Student: The surface our nanobody covers on the DUF3757 domain-containing protein from the Telluria group is made of several strands, a short helix and two loops. Numbering runs sequentially along each chain, not by an antibody scheme.

The target is: MKLLPPTLCAATMALFQSMAGAAAVVPECPKSIQEKSIQILDAPSSWAAFVGSPLYLHGAAPMSGPPEQLGELADFKQKRGKNTWTSTYQLDGKFPEGKWLACTYGESDQVTLSQRLDDSIQVCTFTYRKGTHVGQNDIAIRCQ

The starting binder is: EVQLVESGGGLVQAGGSLRLSCVASGIILGNGWAAWYRQPPGNERDWVATILGGRTNYADSVKGRFTVSRDNAKNTLYLQMNSLEPEDTATYYCWDRHNEIWGQGTLVTVSS

Predicted starting complex, target first:
């Protein structure tokens, strides 16, 4: 008498709320620009040119619009740790020409590589550690 | 010792002009990436102007009134500020991106 299994109809109202917090895909800065990829197109007449060494990654930051327009951001915080340091940028404002990643190379930041970031990105953190070459930094980028 | 030292701030009447200087020591500014920022009293820091090599850009609020320049022989960054408005009242900082250093700031007060 009474074979009723307790049917636990616990409707699991487990809403997937993690999708709103997922990190956006962000390109990594190339670690260097090899000397063979660098060409001097208009060397002075009667002079020959060659590039003898790579340019190494030194810095990275988001920019308002393409980086050659120098649209700097002011809303960032910096922290220094023992072997690392970070810069965190708020990207939740208006960006009429897009949000752009600028990666800078050389001991005086002479060369910039850039690309446009996803417009949905709201915050990026840049984590620096010294690299193995003079002026080189290893830079990890995490955005969400 | 590595430092940036701003000078040239002060009290000026609206419509007036000031020239700020930022002298670097312990580093060479060169043609590198450098900027002016400002922090109005009780407010967040705002970007003002940036220079990289021969390129410059400005915040919309100062465009046409302010000019950033440098003199590498003097290792100095300048900000020429014309047609000053009360809204330009702030502490002005120079910043060197490559070395990641700030100056201590110079106060500009624009009276109406």
């Amino acid at each position: 008498m009474k074979l009723l299994p307790p049917t636990l109809c616990a409707a699991t109202m487990a809403l997937f709320q993690s999708m709103a917090g997922a990190a956006a895909v962000v390109p990594e800065c190339p670690k260097s620009i090899q000397e063979k990829s660098i060409q001097i197109l208009d060397a002075p007449s009667s002079w020959a040119a060659f590039v003898g060494s790579p340019l190494y990654l030194h810095g990275a930051a988001p920019m308002s619009g393409p980086p050659e327009q120098l649209g700097e951001l002011a809303d960032f915080k910096q922290k220094r740790g023992k072997n690392t340091w970070t810069s965190t940028y708020q990207l939740d404002g208006k960006f009429p020409e897009g949000k752009w990643l600028a990666c800078t190379y050389g001991e005086s930041d002479q060369v910039t590589l850039s690309q446009r970031l996803d417009d949905s990105i709201q915050v990026c953190t840049f984590t620096y550690r010294k690299g193995t070459h003079v002026g080189q930094n290893d830079i990890a980028i995490r955005c969400q | 010792e590595v430092q940036l030292v701003e000078s040239g701030g002060g009290l000026v009447q609206a419509g007036g002009s000031l020239r700020l200087s930022c002298v670097a020591s312990g580093i060479i500014l060169g043609n590198g990436w450098a900027a002016w920022y400002r922090q109005p009293p009780g407010n967040e820091r705002d970007w003002v102007a940036t220079i990289l090599g021969g390129r410059t850009n400005y915040a919309d609020s100062v465009k046409g009134r302010f000019t950033v320049s440098r003199d590498n022989a003097k290792n100095t960054l300048y900000l020429q500020m014309n047609s000053l408005e009360p809204e330009d009242t702030a502490t002005y900082y120079c910043w060197d991106r490559h070395n990641e250093i700030w100056g201590q700031g110079t106060l500009v007060t624009v009276s109406s």

How are its mutants judged?

Tutor: Each is compared with the template, the best design so far. All structures and outcomes here come from computation, not from experiment.

Student: What do the binder substitutions G32S, R55H and N57D do together?

Tutor: Predicted affinity is much lower, so the template stays. In CDR2, R55 and N57 hydrogen-bond to the backbone of target E68 and Q69 respectively, while G32 has no stable contact. Histidine has less reach than arginine and aspartate lacks asparagine's donor group, so both bonds may suffer. The mutant cannot be placed reliably, however, and no single substitution can be blamed.

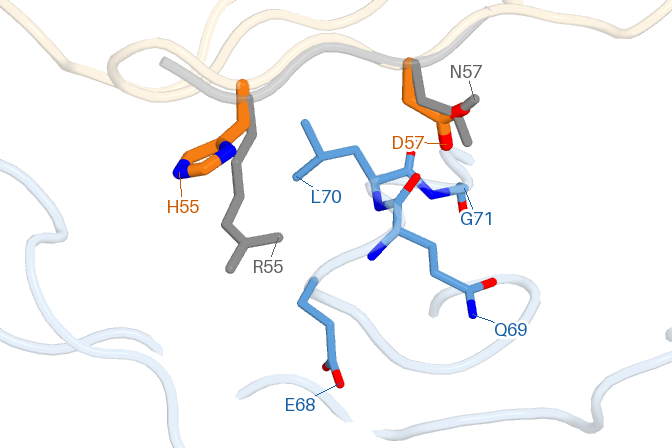
N57D and R55H overlaid on the template's pose near target E68, Q69 and L70, with old side chains gray, new ones orange and target residues blue. Here and below, any dashes link polar atoms that lie close in one sampled model; the text counts only contacts that most of the models share.

Student: What about W33S, in CDR1?

Tutor: It lowers predicted affinity. The tryptophan lies against target M63, L70, E72 and T104 and hydrogen-bonds to E72, whereas serine only grazes E72 and D109. This patch seems to suit a broad ring that also carries a donor, and W33 stays.

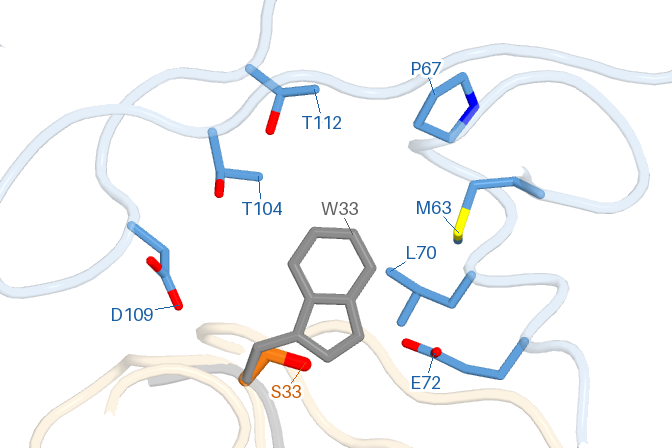
W33S among target M63, L70, E72 and T104.

Student: And E100F, in CDR3?

Tutor: Predicted affinity is higher, and this becomes the template. Glutamate's hydrogen bond to target W85 gives way to phenylalanine packing against target Y128, suggesting that this aromatic corner prefers a ring to a charge. Elsewhere, binder W95 gains packing with F76, W102 bonds to Q78, and the W33 backbone bonds to D109.

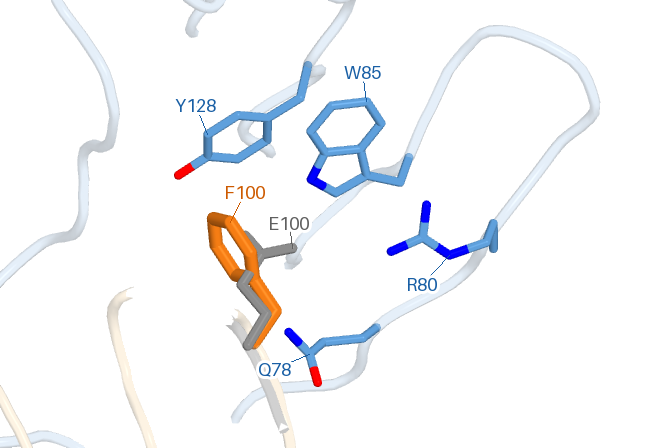
E100F beside target Q78, R80, W85 and Y128.

Student: How does I28T with N31D fare?

Tutor: This CDR1 pair raises predicted affinity, and both are carried forward. The contacts don't explain why: before and after, position 28 has no lasting partner and position 31 only brushes target S108.

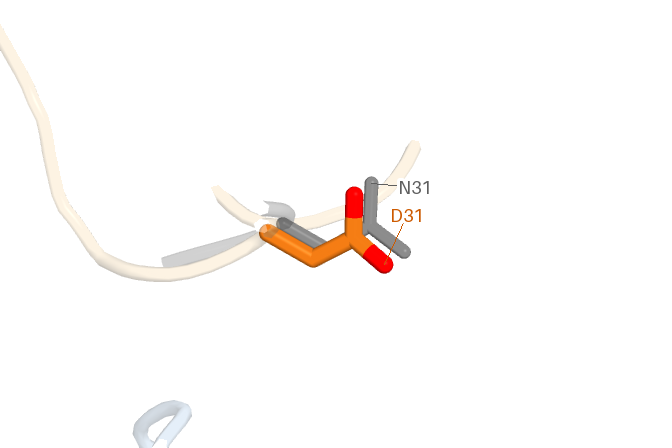
N31D, with no target residue near enough to draw.

Student: What happens with D31V and R97S?

Tutor: Predicted affinity falls sharply, and neither is kept. D31 hardly meets the target, but R97 in CDR3 forms a salt bridge with target E72, which a short, neutral serine cannot make. That loss is the likelier cause, though the substitutions come together and the mutant has no dependable pose.

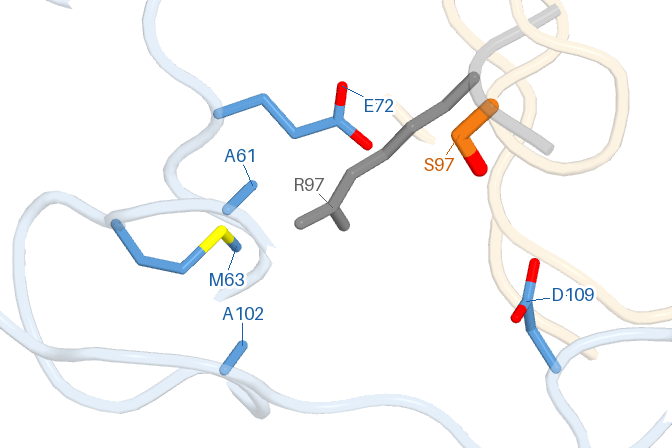
R97S near target A61, M63 and E72.

Student: And I51L with R55G, both in CDR2?

Tutor: The mutant is far below the template in predicted affinity. Position 51 makes no steady contact either way. R55 only skims target E68 and L70 in this template, and glycine still skims L70. Binder W33 loses its backbone bond to D109, but these small changes hardly explain the drop. Perhaps the loop's shape or flexibility changes.

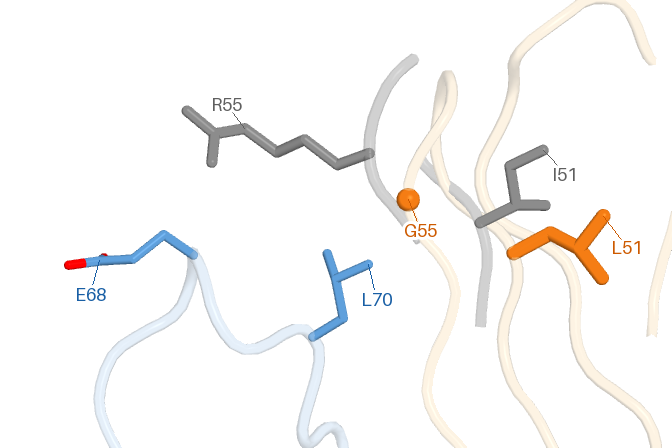
R55G and I51L with target E68 and L70.

Student: What about D31W with F100W?

Tutor: Much lower predicted affinity, so both are dropped. In the template, F100 rests against target W85 and Y128, with a backbone bond to R80. Tryptophan spreads over target Q78, R80, W85, T86 and S87 but gives up Y128 and that bond, while W31 finds no steady partner. Binder W33 also loses D109, and W95 loses F76. Touching more residues need not mean fitting better.

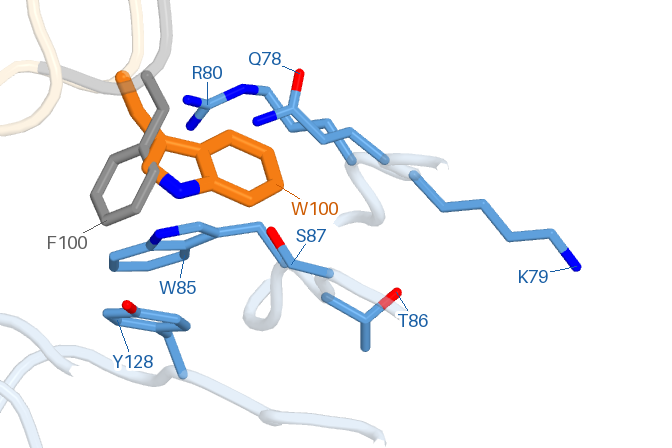
F100W among target Q78, R80, W85 and Y128.

Student: How do T50S and F100R do?

Tutor: They lower predicted affinity greatly, and no trustworthy pose emerges. T50 in CDR2 sits against target L70 and E72, and serine lacks its methyl group. Arginine puts a charge where F100 meets aromatic rings. Either could be costly, and the template keeps both original residues.

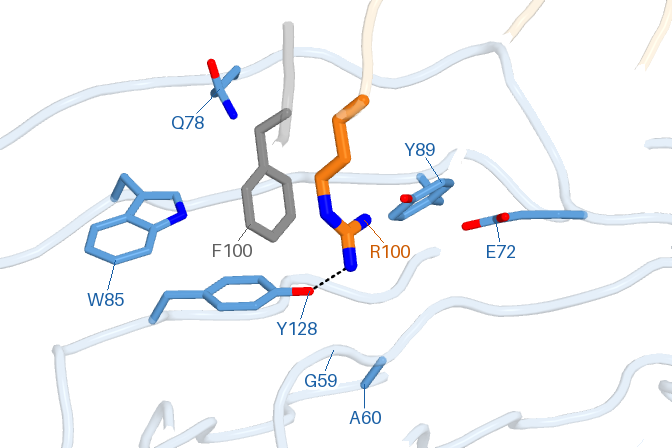
F100R with target Q78, W85, Y89 and Y128.

Student: And T50N with R55Y?

Tutor: Predicted affinity is lower, so the template stands. Y55 packs against target L70, but N50 leaves L70 and E72 and just reaches A74. The binder shifts, with W33 trading its packing on M63, L70 and E72 for A74. A new salt bridge from binder D46 to target K77 apparently doesn't compensate.

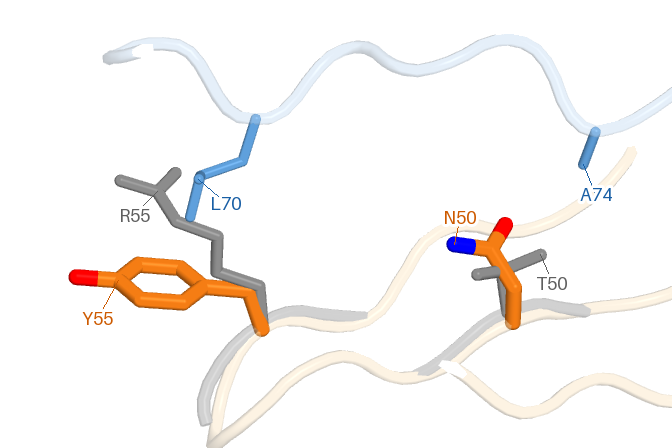
T50N and R55Y near target L70 and A74, with the template overlaid on the mutant's pose.

Student: What do I51S and W95M give?

Tutor: A lower predicted affinity, and neither is retained. Position 51 still has no steady contact. In CDR3, W95 covers target F76 and Q78, whereas methionine reaches only F76. Binder H98 also loses its hydrogen bonds to H58 and E107, so the ring may help position CDR3, though an effect of I51S cannot be excluded.

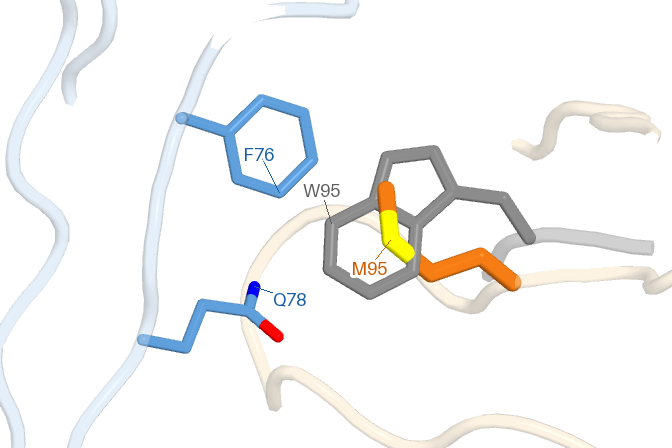
W95M beside target F76 and Q78.

Student: What about G32R, R97S and F100L together?

Tutor: Predicted affinity is far lower, and the set is discarded. The binder adopts a different pose, with R32 and the S97 backbone both meeting target A74. The E72 salt bridge is gone, and L100 grazes target K94 instead of lying on W85 and Y128. Losing those CDR3 anchors plausibly lets the binder move.

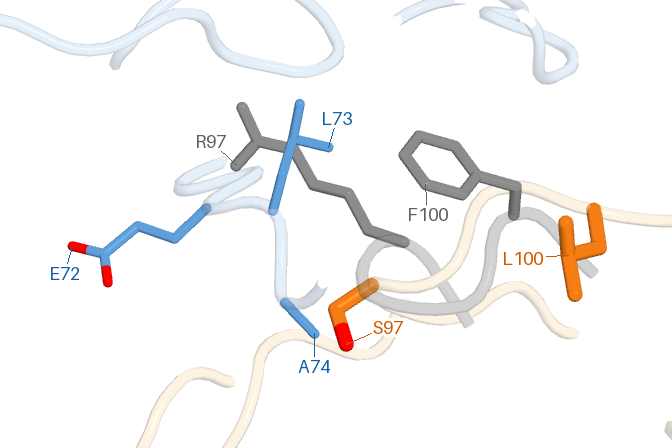
R97S and F100L near target E72, L73 and A74, with the template overlaid on the mutant's pose.

Student: And H98N alone?

Tutor: Here predicted affinity is lower, so H98 remains. Asparagine preserves this CDR3 position's backbone bond to target H58 and its bonds to E107 and D109. It loses the side-chain bond to H58 and the packing on all three, leaning on S108 instead, and binder W33 loses its bond to D109. The ring seems to supply a fit that the amide cannot.

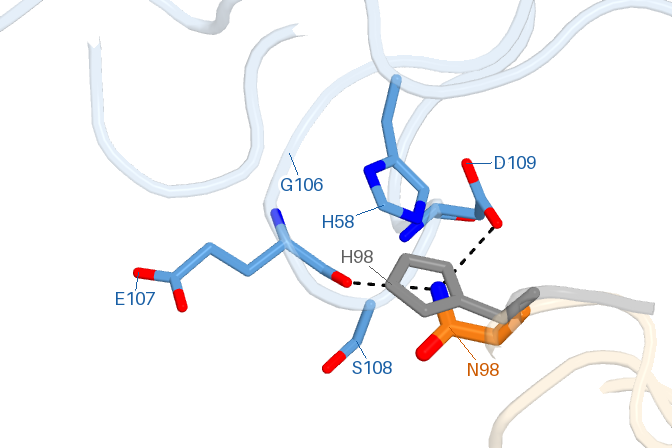
H98N among target H58, E107, S108 and D109.

Student: How does R55K with R97L compare?

Tutor: It has much lower predicted affinity and is set aside. Lysine brushes target E68 and L70 just as arginine does. Leucine, however, forfeits the E72 salt bridge for faint contact with target A60 and A61, and binder H98 loses hold of E107. Although binder Y37 now bonds to E72, a neutral donor is probably a poor replacement for the charge.

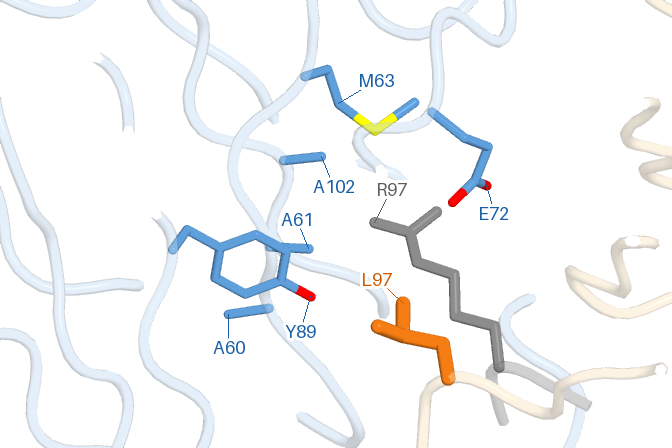
R97L near target A60, A61 and E72.

Student: What about G32R, G54D and Y58L together?

Tutor: Predicted affinity is higher, and all three enter the template. Where glycine only grazes target S108 and D109, R32 packs against S108 and bonds to the E107 backbone, a bond that binder H98 gives up. Positions 54 and 58 in CDR2 have no steady contact before or after. Arginine's reach is a plausible explanation, but no mutant isolates it.

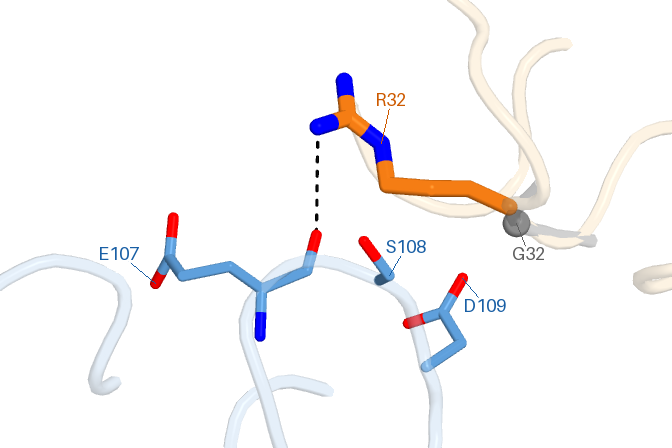
G32R beside target E107, S108 and D109.

Student: And R32F, T56S and R97A?

Tutor: Predicted affinity drops steeply, with no reliable pose, so the template is unchanged. Phenylalanine's side chain cannot bond to target E107, and alanine cannot pair with target E72. T56 only skims target L70, so I suspect the other two more.

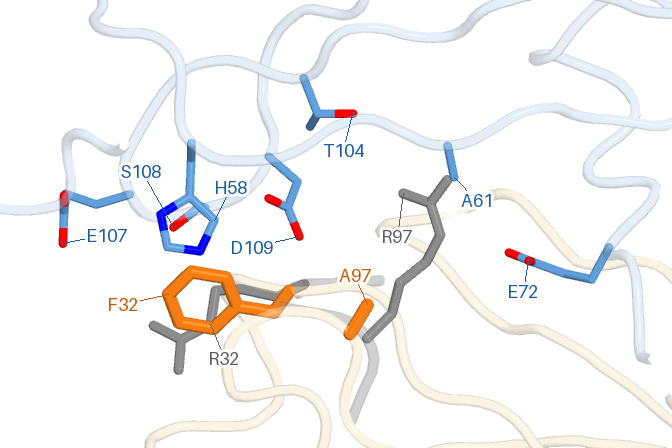
R32F and R97A overlaid on the template's pose near target E72, E107 and S108.

Student: What do L52I, R97H and F100I do?

Tutor: They leave predicted affinity much lower, and none is adopted. The pose is uncertain, so we can only reason from the template. Isoleucine changes the shape that L52 presents to target L70, histidine is short and mostly neutral as a partner for E72, and I100 offers no ring to W85 and Y128.

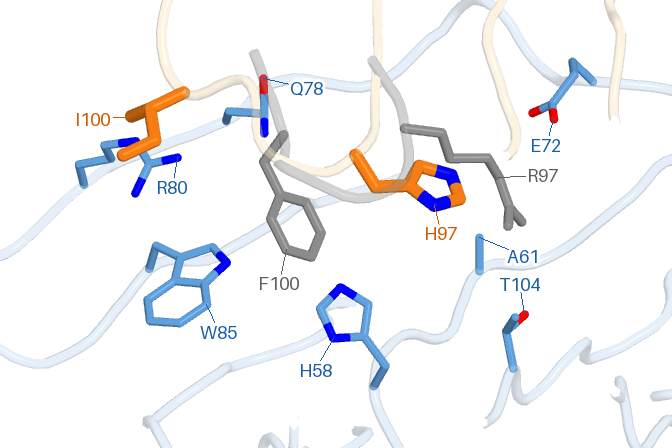
F100I and R97H overlaid on the template's pose near target E72, R80 and W85.

Student: Which design is best overall?

Tutor: The one carrying I28T, N31D, G32R, G54D, Y58L and E100F. Its predicted affinity is much higher than the starting binder's, and its interface is modelled with confidence.

Its sequence is: EVQLVESGGGLVQAGGSLRLSCVASGITLGDRWAAWYRQPPGNERDWVATILGDRTNLADSVKGRFTVSRDNAKNTLYLQMNSLEPEDTATYYCWDRHNFIWGQGTLVTVSS

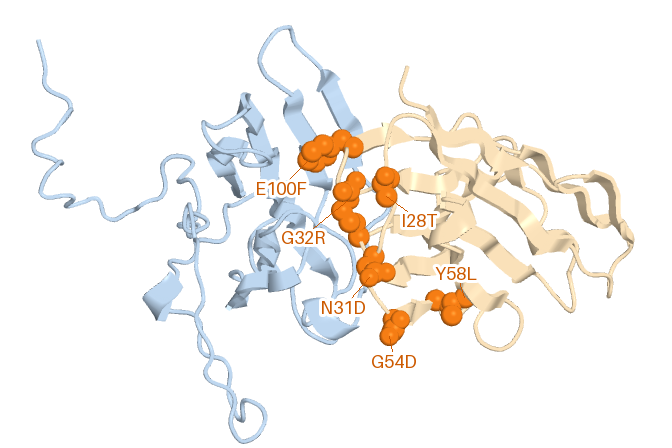
The whole final complex, with the target pale blue, the binder pale orange and the side chains that differ from the start as orange spheres.

Student: So what does this target want from a binder?

Tutor: The predictions favor enclosing target L70 and E72, with a broad ring at binder W33, compact packing from T50 and a positive charge at R97. In CDR3 they also favor histidine at 98 against target H58 and D109, phenylalanine at 100 against W85 and Y128, and probably tryptophan at 95 over F76 and Q78. Arginine at 32 may add a hold on the target's E107 backbone. Binder framework residues Y37, R45, W47 and W102 complete the interface, though no mutant tests them.

The predictions argue against shrinking W33 or swapping H98 for asparagine. Every mutant replacing R97, F100, R55 or T50 also has lower predicted affinity, though always alongside other substitutions. Above all, they favor keeping the arginine that pairs with target E72 and the rings that pack around it.